# Editing a nanobody against a PAAR domain protein

The target is a PAAR domain-containing protein from Enterobacterales.

Target sequence: MPVGHFLFQDDKTSCGGVITEGVSDHMHFGRLQACEDHSVTCGKHTGLFKIIGGLPDDFIHGRRIAGTLHSISTCPCRAEFVPSIYTDTYEFLPQQI

Starting nanobody, numbered sequentially like the target: EVQLVESGGGLVQAGGSLRLSCAASGRTFSDYAMGWFRQAPGKERTFVARISRRGEIRYYADSVKGRFTISRDNAKNTVYLQMNSLKPEDTAIYYCAAWDDSESGSYTIYWGQGTQVTVSS

Co-folded model of the target and the binder:
Amino acid sequence: MPVGHFLFQDDKTSCGGVITEGVSDHMHFGRLQACEDHSVTCGKHTGLFKIIGGLPDDFIHGRRIAGTLHSISTCPCRAEFVPSIYTDTYEFLPQQI
Amino acid sequence: EVQLVESGGGLVQAGGSLRLSCAASGRTFSDYAMGWFRQAPGKERTFVARISRRGEIRYYADSVKGRFTISRDNAKNTVYLQMNSLKPEDTAIYYCAAWDDSESGSYTIYWGQGTQVTVSS
């Protein structure tokens, strides 16, 4: 059973970028929770990019929740995310037919 | 527009197990993420566990990880909480919750009436 980590503002990307946005009224351990379409920087390219992909059918205020198993950066590196809150995890059980 | 009825609470000794059920009535059960909260005497209602609409995503409060398991059966309109290795600090009223967390941006929580769980030492 795959286990993913939730993502938060200030979490890093594999390319040295940083998530710069989170939901202001949704915090875990004092950190703003990140969702799909939240802003992220790239460690190798200038500009502001987005989180793409999110947890299936799990939303905060109309945006899918970001997670290490489901989210990447739109930067040219297509970087993955490095969670900072190691214990804040979710279980993913994909539906099989 | 969803009505939730919890059952399965009771008195149990520490180290024991209980299974809570929450029966939902309404045409849209599969459209809701479901979960459990609890409220100990004199404390605020706190999150316990949540399961996504199709059961693919589950997550838990740190205090119950590895001991509690949430599941759902959409054919029976029921969500379950299996509680193992119970501790006295798990004593609380347990509430079933349904989230209207669709992509439309609504974040409304519907509540059941609660079921008492008491864990004796």
């Amino acid at each position: 059973m795959p286990v993913g980590h939730f993502l938060f503002q200030d979490d890093k990307t594999s390319c040295g970028g940083v998530i710069t946005e989170g939901v202001s009224d949704h915090m875990h351990f004092g950190r703003l929770q990140a969702c799909e379409d939240h802003s992220v920087t790239c460690g190798k390219h200038t500009g502001l990019f987005k989180i793409i992909g999110g947890l299936p059918d799990d939303f905060i205020h109309g945006r899918r929740i970001a997670g290490t198993l489901h989210s990447i950066s739109t930067c040219p590196c297509r970087a993955e995310f490095v969670p900072s809150i190691y214990t804040d995890t979710y279980e993913f059980l994909p539906q099989q037919i | 527009e969803v009505q939730l009825v919890e059952s399965g609470g009771g008195l149990v000794q520490a180290g024991g197990s209980l299974r809570l059920s929450c029966a939902a009535s309404g045409r849209t059960f599969s459209d809701y993420a479901m979960g459990w909260f609890r409220q100990a005497p004199g404390k605020e209602r706190t999150f316990v566990a949540r399961i996504s609409r199709r059961g693919e995503i589950r997550y838990y409060a740190d205090s119950v990880k590895g001991r509690f398991t949430i599941s759902r059966d959409n054919a029976k309109n029921t969500v379950y909480l299996q509680m193992n290795s119970l501790k006295p600090e798990d004593t609380a009223i347990y509430y079933c919750a349904a989230w209207d967390d669709s992509e439309s941006g609504s974040y409304t929580i519907y509540w059941g009436q609660g079921t008492q769980v008491t864990v004796s030492s």

Every structure and outcome here comes from computer prediction, and nothing has been measured in a lab.

## 1. T108→S

Problem: Does trimming a methyl group from CDR3 with T108→S matter?

Solution: Predicted binding is essentially unchanged. Neither side chain makes steady contact with the target. The neighboring binder residue Y107 picks up target H61, but the starting design remains the baseline.

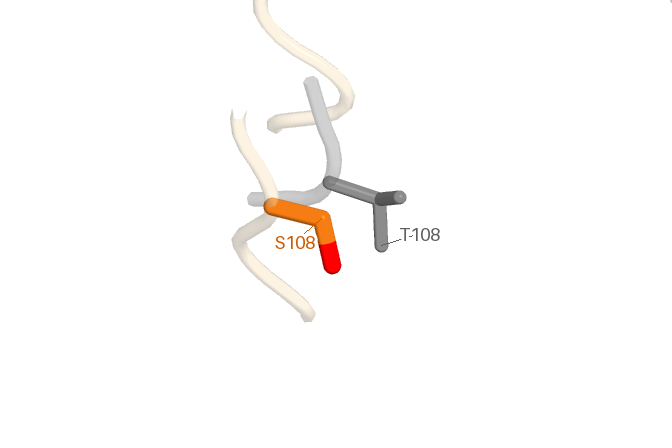
T108→S, with no target residue near enough to draw; close-ups show old side chains in gray, new ones in orange and target residues in blue. Here and below, any dashes link polar atoms that lie close in one sampled model; the description keeps to bonds found in a majority of the models.

## 2. R50→Y, S52→T, Y107→D

Problem: What happens with R50→Y and S52→T in CDR2, plus Y107→D in CDR3?

Solution: The variant is a far poorer predicted binder, with no reliable placement on the target. In the baseline, R50 forms a salt bridge with target D58, S52 grazes target P56 and D57, and Y107 rests on target H26. Trading a positive charge for a negative one may suit this acidic loop badly, though the edits cannot be separated.

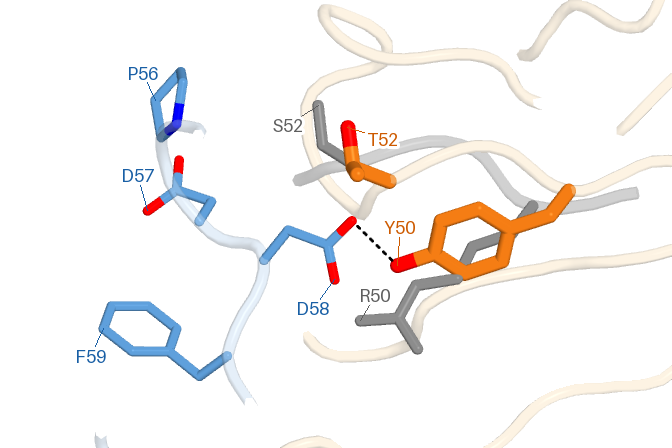
R50→Y and S52→T beside target P56, D57, D58 and F59.

## 3. E56→L, D101→T, S104→A

Problem: How does the nanobody fare with E56→L in CDR2 and D101→T and S104→A in CDR3?

Solution: This is a far better predicted binder, and it becomes the baseline. E56 lay along target residues F92 to Q95. L56 keeps the backbone pairing with target L93, nestles against P56, D57 and P94, and hydrogen bonds to D57 through its backbone.

D101 sat near the like charge of target D58, whereas T101 hydrogen bonds to it and pairs with the backbone of target F59. Binder R53 also gains a salt bridge to D58, while position 104 stays out of contact. Relief of charge repulsion and better nonpolar packing are plausible causes, but no edit is tested alone.

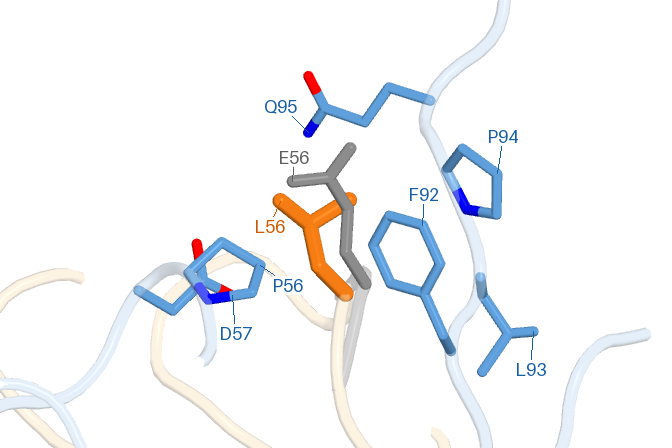
E56→L with target P56, D57, F92, L93, P94 and Q95.

## 4. R58→P

Problem: What does R58→P do to CDR2?

Solution: It gives a much poorer predicted binder, with no dependable model of the complex. Binder R58 holds target E91 through both a backbone hydrogen bond and a salt bridge, and it leans on target L93. Proline has neither a backbone NH nor a charge, so it probably disrupts this pairing with the target's strand.

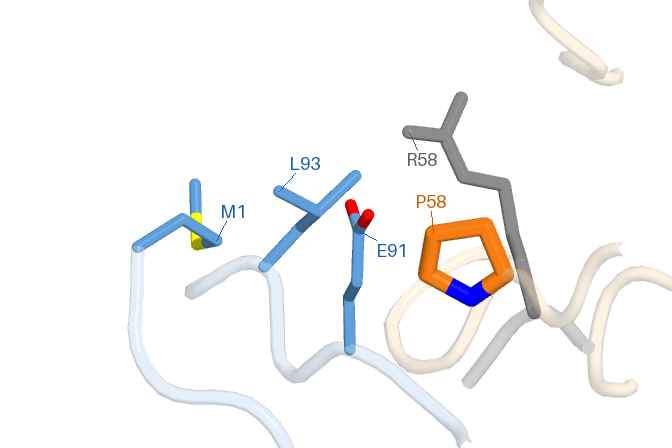
R58→P near target M1, E91 and L93.

## 5. A33→R, S106→G

Problem: What comes of pairing A33→R in CDR1 with S106→G in CDR3?

Solution: The pair makes a better predicted binder and is carried forward. A33 hardly reaches target D58, but R33 forms a salt bridge with it and hydrogen bonds to the backbone of target F59. Binder R53 gives up its bonds to target D57 and D58 and settles against F59.

G106 loses the serine's faint contact with target H61. The new charge pairing is an appealing explanation, although the glycine may contribute too.

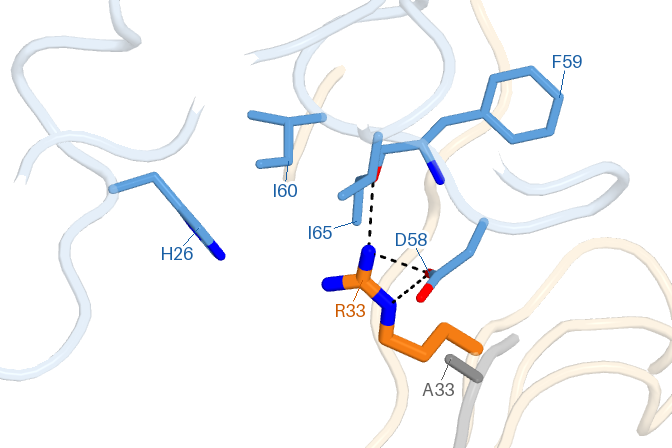
A33→R among target H26, D58, F59, I60 and I65.

## 6. I57→Y, R58→N, T101→S

Problem: How do I57→Y and R58→N in CDR2 combine with T101→S in CDR3?

Solution: A far poorer predicted binder results, and its position on the target is uncertain. Baseline I57 fits against target L55, D58, Y90 and F92, a mostly hydrophobic patch that tyrosine may crowd. Asparagine cannot replace R58's salt bridge to target E91, and serine offers less surface than T101 to target F59. Any of these could matter.

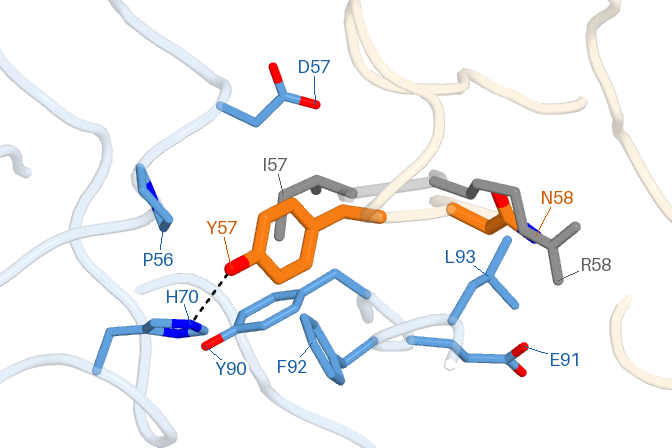
I57→Y and R58→N with target P56, D57, H70 and Y90 through L93.

## 7. R54→S, Y107→H

Problem: What is the effect of R54→S in CDR2 together with Y107→H in CDR3?

Solution: The variant is a much poorer predicted binder and finds no convincing fit. R54 lies against target D57 and bonds to it through the backbone, while Y107 touches target H26 and H61. Serine could keep a backbone bond, so lost charge or packing may be responsible, at either position.

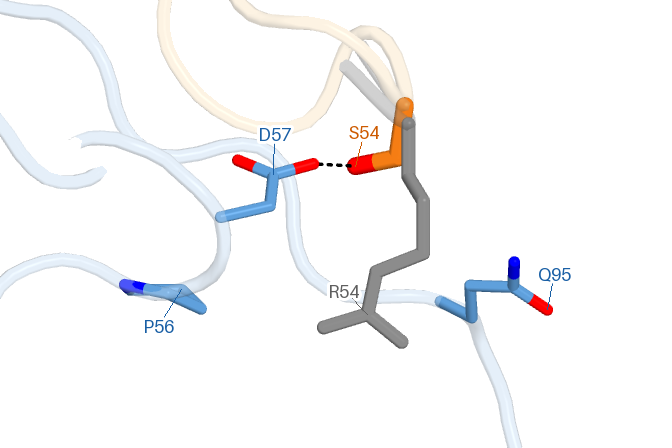
R54→S near target P56, D57 and Q95.

## 8. R53→K, L56→Q, R58→N

Problem: Where do the CDR2 edits R53→K, L56→Q and R58→N lead?

Solution: They lead to a far poorer predicted binder, without a trustworthy complex. Lysine keeps the charge of R53, which sits on target F59. Glutamine, however, puts a polar group where L56 meets target P56 and P94, and asparagine removes the charge facing target E91. Their separate effects are unknown.

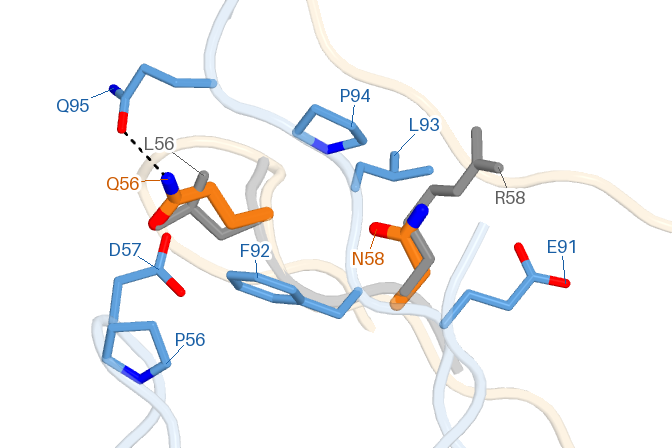
L56→Q and R58→N beside target P56, D57 and E91 through Q95.

## 9. R50→N

Problem: What does R50→N, at the start of CDR2, do alone?

Solution: This edit is enough to make a far poorer predicted binder, with no reliable docking. R50 forms a salt bridge with target D58, which short, neutral asparagine cannot do. The arginine may also matter for its length or the overall charge near this acidic loop.

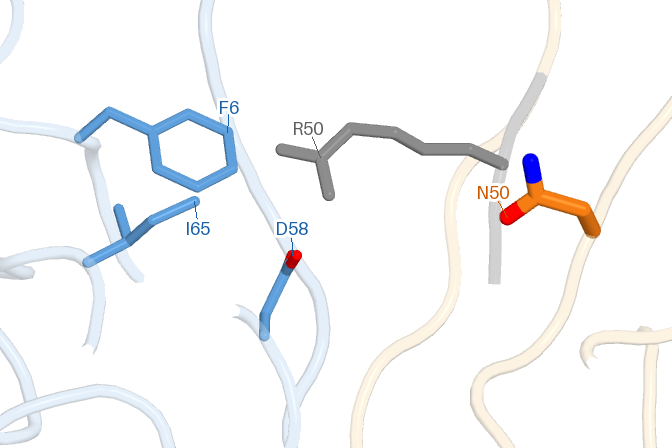
R50→N with target F6, D58 and I65.

## 10. R53→W

Problem: How does an aromatic side chain fare in CDR2 with R53→W?

Solution: The variant is a much poorer predicted binder. R53 rests on target F59, but W53 lies against target D57, and binder Y107 loses touch with target H61. A bulky, neutral ring is probably a worse neighbor for the aspartates than a flexible, positive side chain.

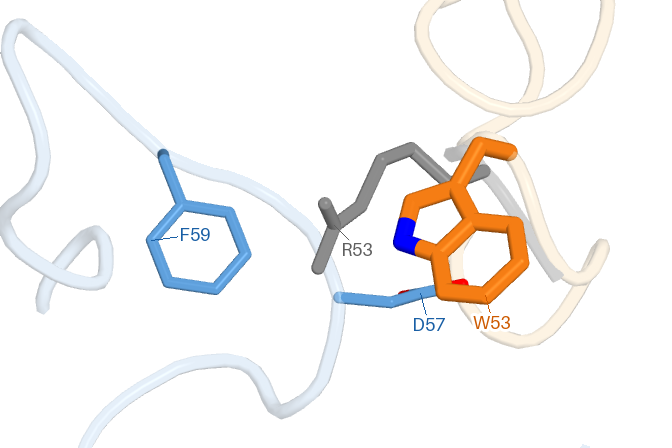
R53→W next to target D57 and F59.

## 11. G55→N, L56→N

Problem: What happens when G55→N and L56→N place adjacent asparagines in CDR2?

Solution: The outcome is a far poorer predicted binder whose placement is unresolved. Both original residues hydrogen bond to target D57 through their backbones. Glycine may allow a tight turn here, and asparagine lacks leucine's nonpolar surface for the target's prolines, so either edit could be costly.

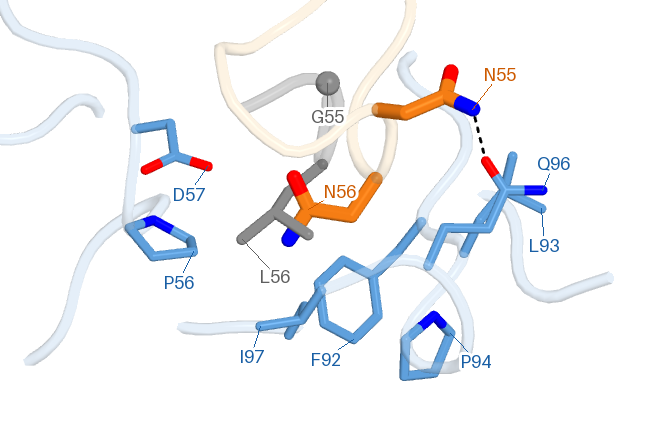
L56→N and G55→N near target P56, D57, F92, L93 and P94.

## 12. G55→S, L56→W, I57→M

Problem: How does CDR2 respond to G55→S, L56→W and I57→M?

Solution: This too is a much poorer predicted binder, lacking a credible complex. In the baseline, this stretch sits between the target's L55–D58 loop and its Y90–P94 segment. The new side chains are larger or longer, so crowding may outweigh any added hydrophobic surface.

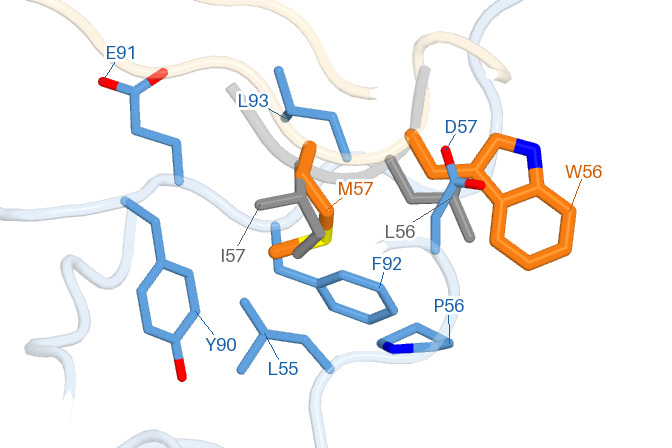
L56→W and I57→M with target L55 through D57 and Y90 through L93.

## 13. L56→W, R58→Y

Problem: What do the aromatic edits L56→W and R58→Y bring to CDR2?

Solution: They produce a far poorer predicted binder, and no well-defined binding mode emerges. Baseline L56 and R58 pair their backbones with target L93 and E91, respectively. Tryptophan may be too big to preserve that alignment, and tyrosine gives up the salt bridge to E91.

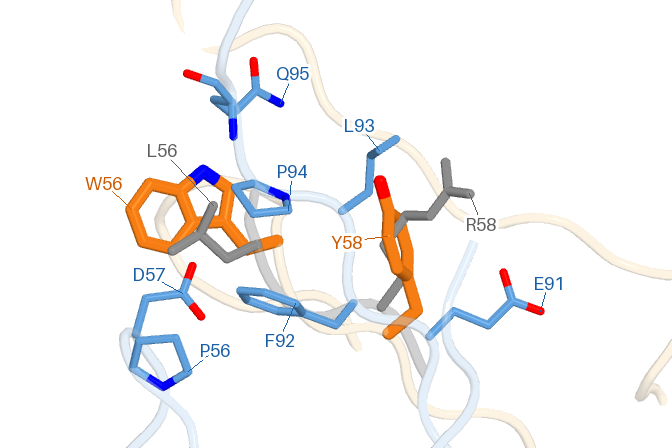
L56→W and R58→Y alongside target P56, D57 and E91 through Q95.

## 14. L56→K

Problem: What does a positive charge do in CDR2 with L56→K?

Solution: It makes a poorer predicted binder. K56 still touches target P56 and D57 and pairs with the L93 backbone, but loses target P94, Q95 and the backbone bond to D57. Binder R54 gains a salt bridge to D57, apparently too little to compensate. Leucine's compact, nonpolar shape seems the better match.

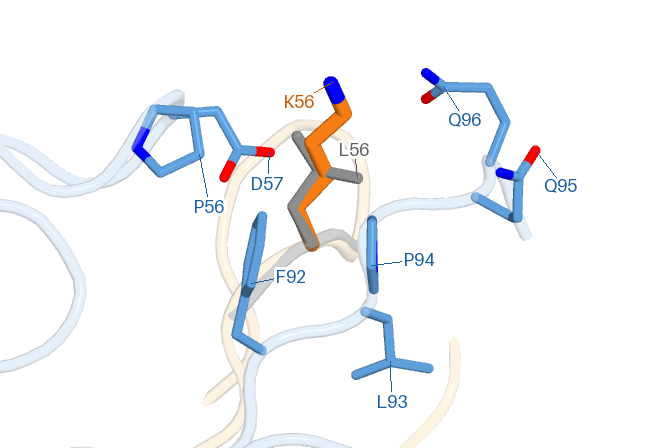
L56→K with target P56, D57 and F92 through Q96.

## 15. L56→F, R58→K, Y107→F

Problem: What follows from the conservative edits L56→F and R58→K in CDR2 and Y107→F in CDR3?

Solution: The variant is a far poorer predicted binder, with no secure placement. Phenylalanine is bulkier than L56 between the target's prolines, lysine presents its charge differently to target E91, and F107 lacks the hydroxyl of the tyrosine beside target H26 and H61. Keeping each residue's chemical class is evidently insufficient, though the responsible edit is unclear.

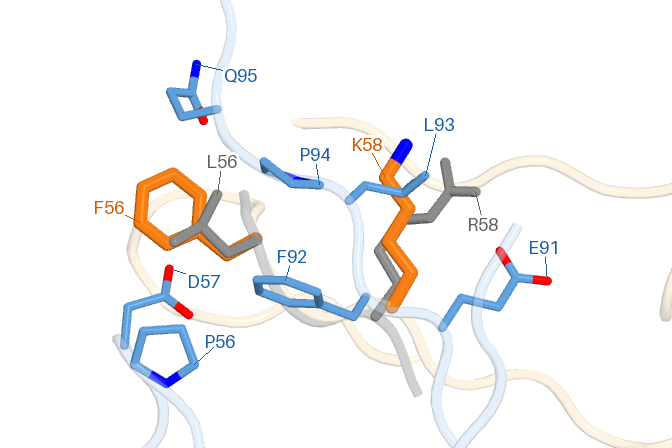
L56→F and R58→K near target P56, D57 and E91 through Q95.

## 16. W99→E

Problem: What does W99→E do at the base of CDR3?

Solution: It yields a better predicted binder, which becomes the baseline. Neither residue steadily contacts the target, so the effect is probably indirect. Binder I57 gains target P56, and binder Y59 packs against target Y90 and hydrogen bonds to D58.

Meanwhile, binder R33 and R53 lose their contacts with target F59, and R50 loses its salt bridge to D58. That bridge is thus dispensable in this design. The contacts alone do not explain the net gain.

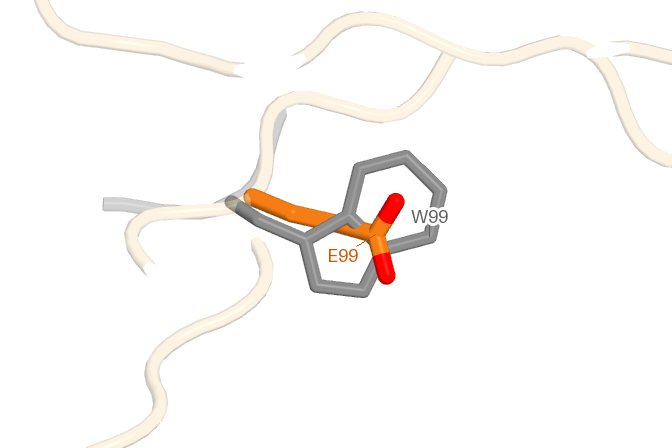
W99→E, with no target residue close enough to draw.

## 17. L56→K

Problem: How does L56→K behave now that the binder carries E99?

Solution: It is again a poorer predicted binder. As before, lysine keeps the backbone pairing with target L93 but loses target P94 and the backbone bond to D57. Binder S102 also comes away from target F59. The repeat suggests that leucine's fit between the prolines matters in both backgrounds.

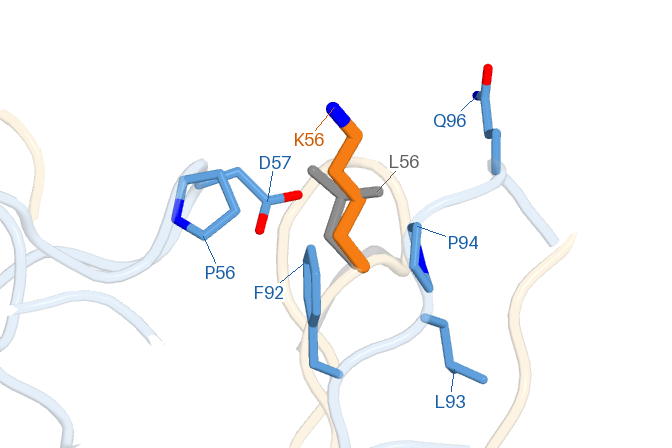
L56→K beside target P56, D57, F92, L93, P94 and Q96.

## 18. R58→Y, Y107→N

Problem: What is the result of R58→Y in CDR2 with Y107→N in CDR3?

Solution: The result is a far poorer predicted binder. Y58 retains the backbone bond to target E91 and the packing on L93, but not the salt bridge. N107 hydrogen bonds to target H26, whereas Y107 only brushed target H61.

Binder framework residues D62 and K65 lose their contacts with target T87, and T101 loses its bond to the target F59 backbone. Backbone pairing at position 58 may be insufficient without arginine, though N107 could share the blame.

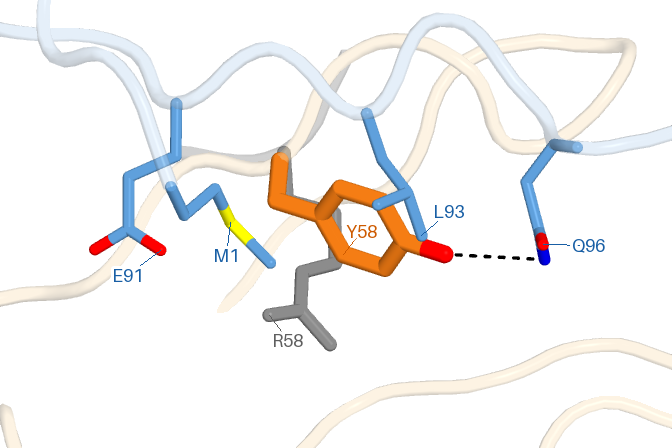
R58→Y with target M1, E91, L93 and Q96.

## 19. S52→G

Problem: What does removing a CDR2 side chain with S52→G change?

Solution: The variant is about as good a predicted binder, and the baseline stays. S52 hydrogen bonds to target D57 and touches D58, while G52 only skims D57. New backbone bonds from binder R53 to D57, and packing of binder R33 on D58, may offset the loss.

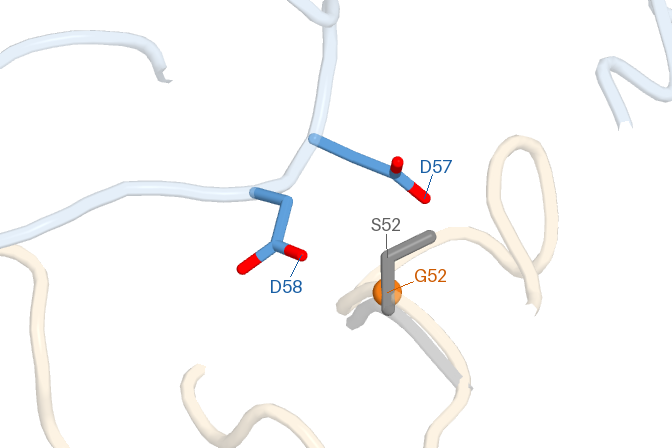
S52→G near target D57 and D58.

## What this target wants

The best design is variant 16, carrying A33→R, E56→L, W99→E, D101→T, S104→A and S106→G. It is a far better predicted binder than the start, with a confidently modelled interface.

Final sequence: EVQLVESGGGLVQAGGSLRLSCAASGRTFSDYRMGWFRQAPGKERTFVARISRRGLIRYYADSVKGRFTISRDNAKNTVYLQMNSLKPEDTAIYYCAAEDTSEAGGYTIYWGQGTQVTVSS

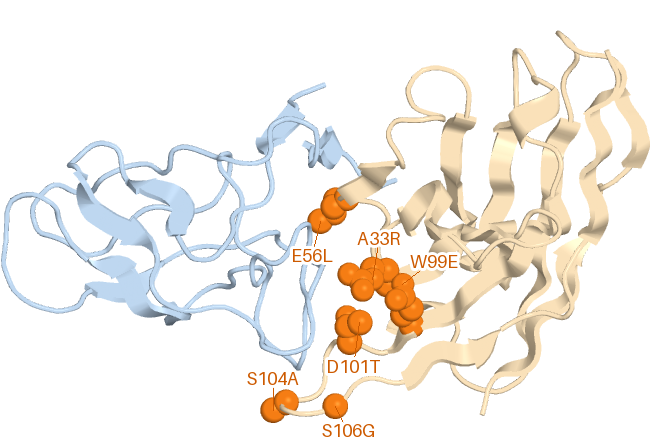
The final complex, with the target in pale blue, the binder in pale orange and side chains that differ from the start as orange spheres.

The predictions favor a CDR2 that pairs its backbone with target E91 and L93. Along that stretch, they favor leucine at 56 between target P56 and P94, isoleucine at 57 against L55, Y90 and F92, and arginine at 58 facing E91. Binder Y59 adds aromatic packing on target F6 and Y90, and framework D62 and K65 reach target T87.

Around target D57 and D58, the favored designs offer positive or hydrogen-bonding groups: arginine at 33 and 54, and neutral threonine rather than aspartate at 101. R50 and R53 are worth keeping even without steady final contacts. In CDR3, T101, S102 and G106 meet the target's F59–G62 loop, and glutamate is preferred over tryptophan at 99. Serine at 108 and glycine at 52 are tolerated.

The predictions argue against lysine at 56, proline at 58, asparagine at 50 and tryptophan at 53. Bulkier or polar replacements across binder positions 55 to 58 also fare badly, although most appear only in combination.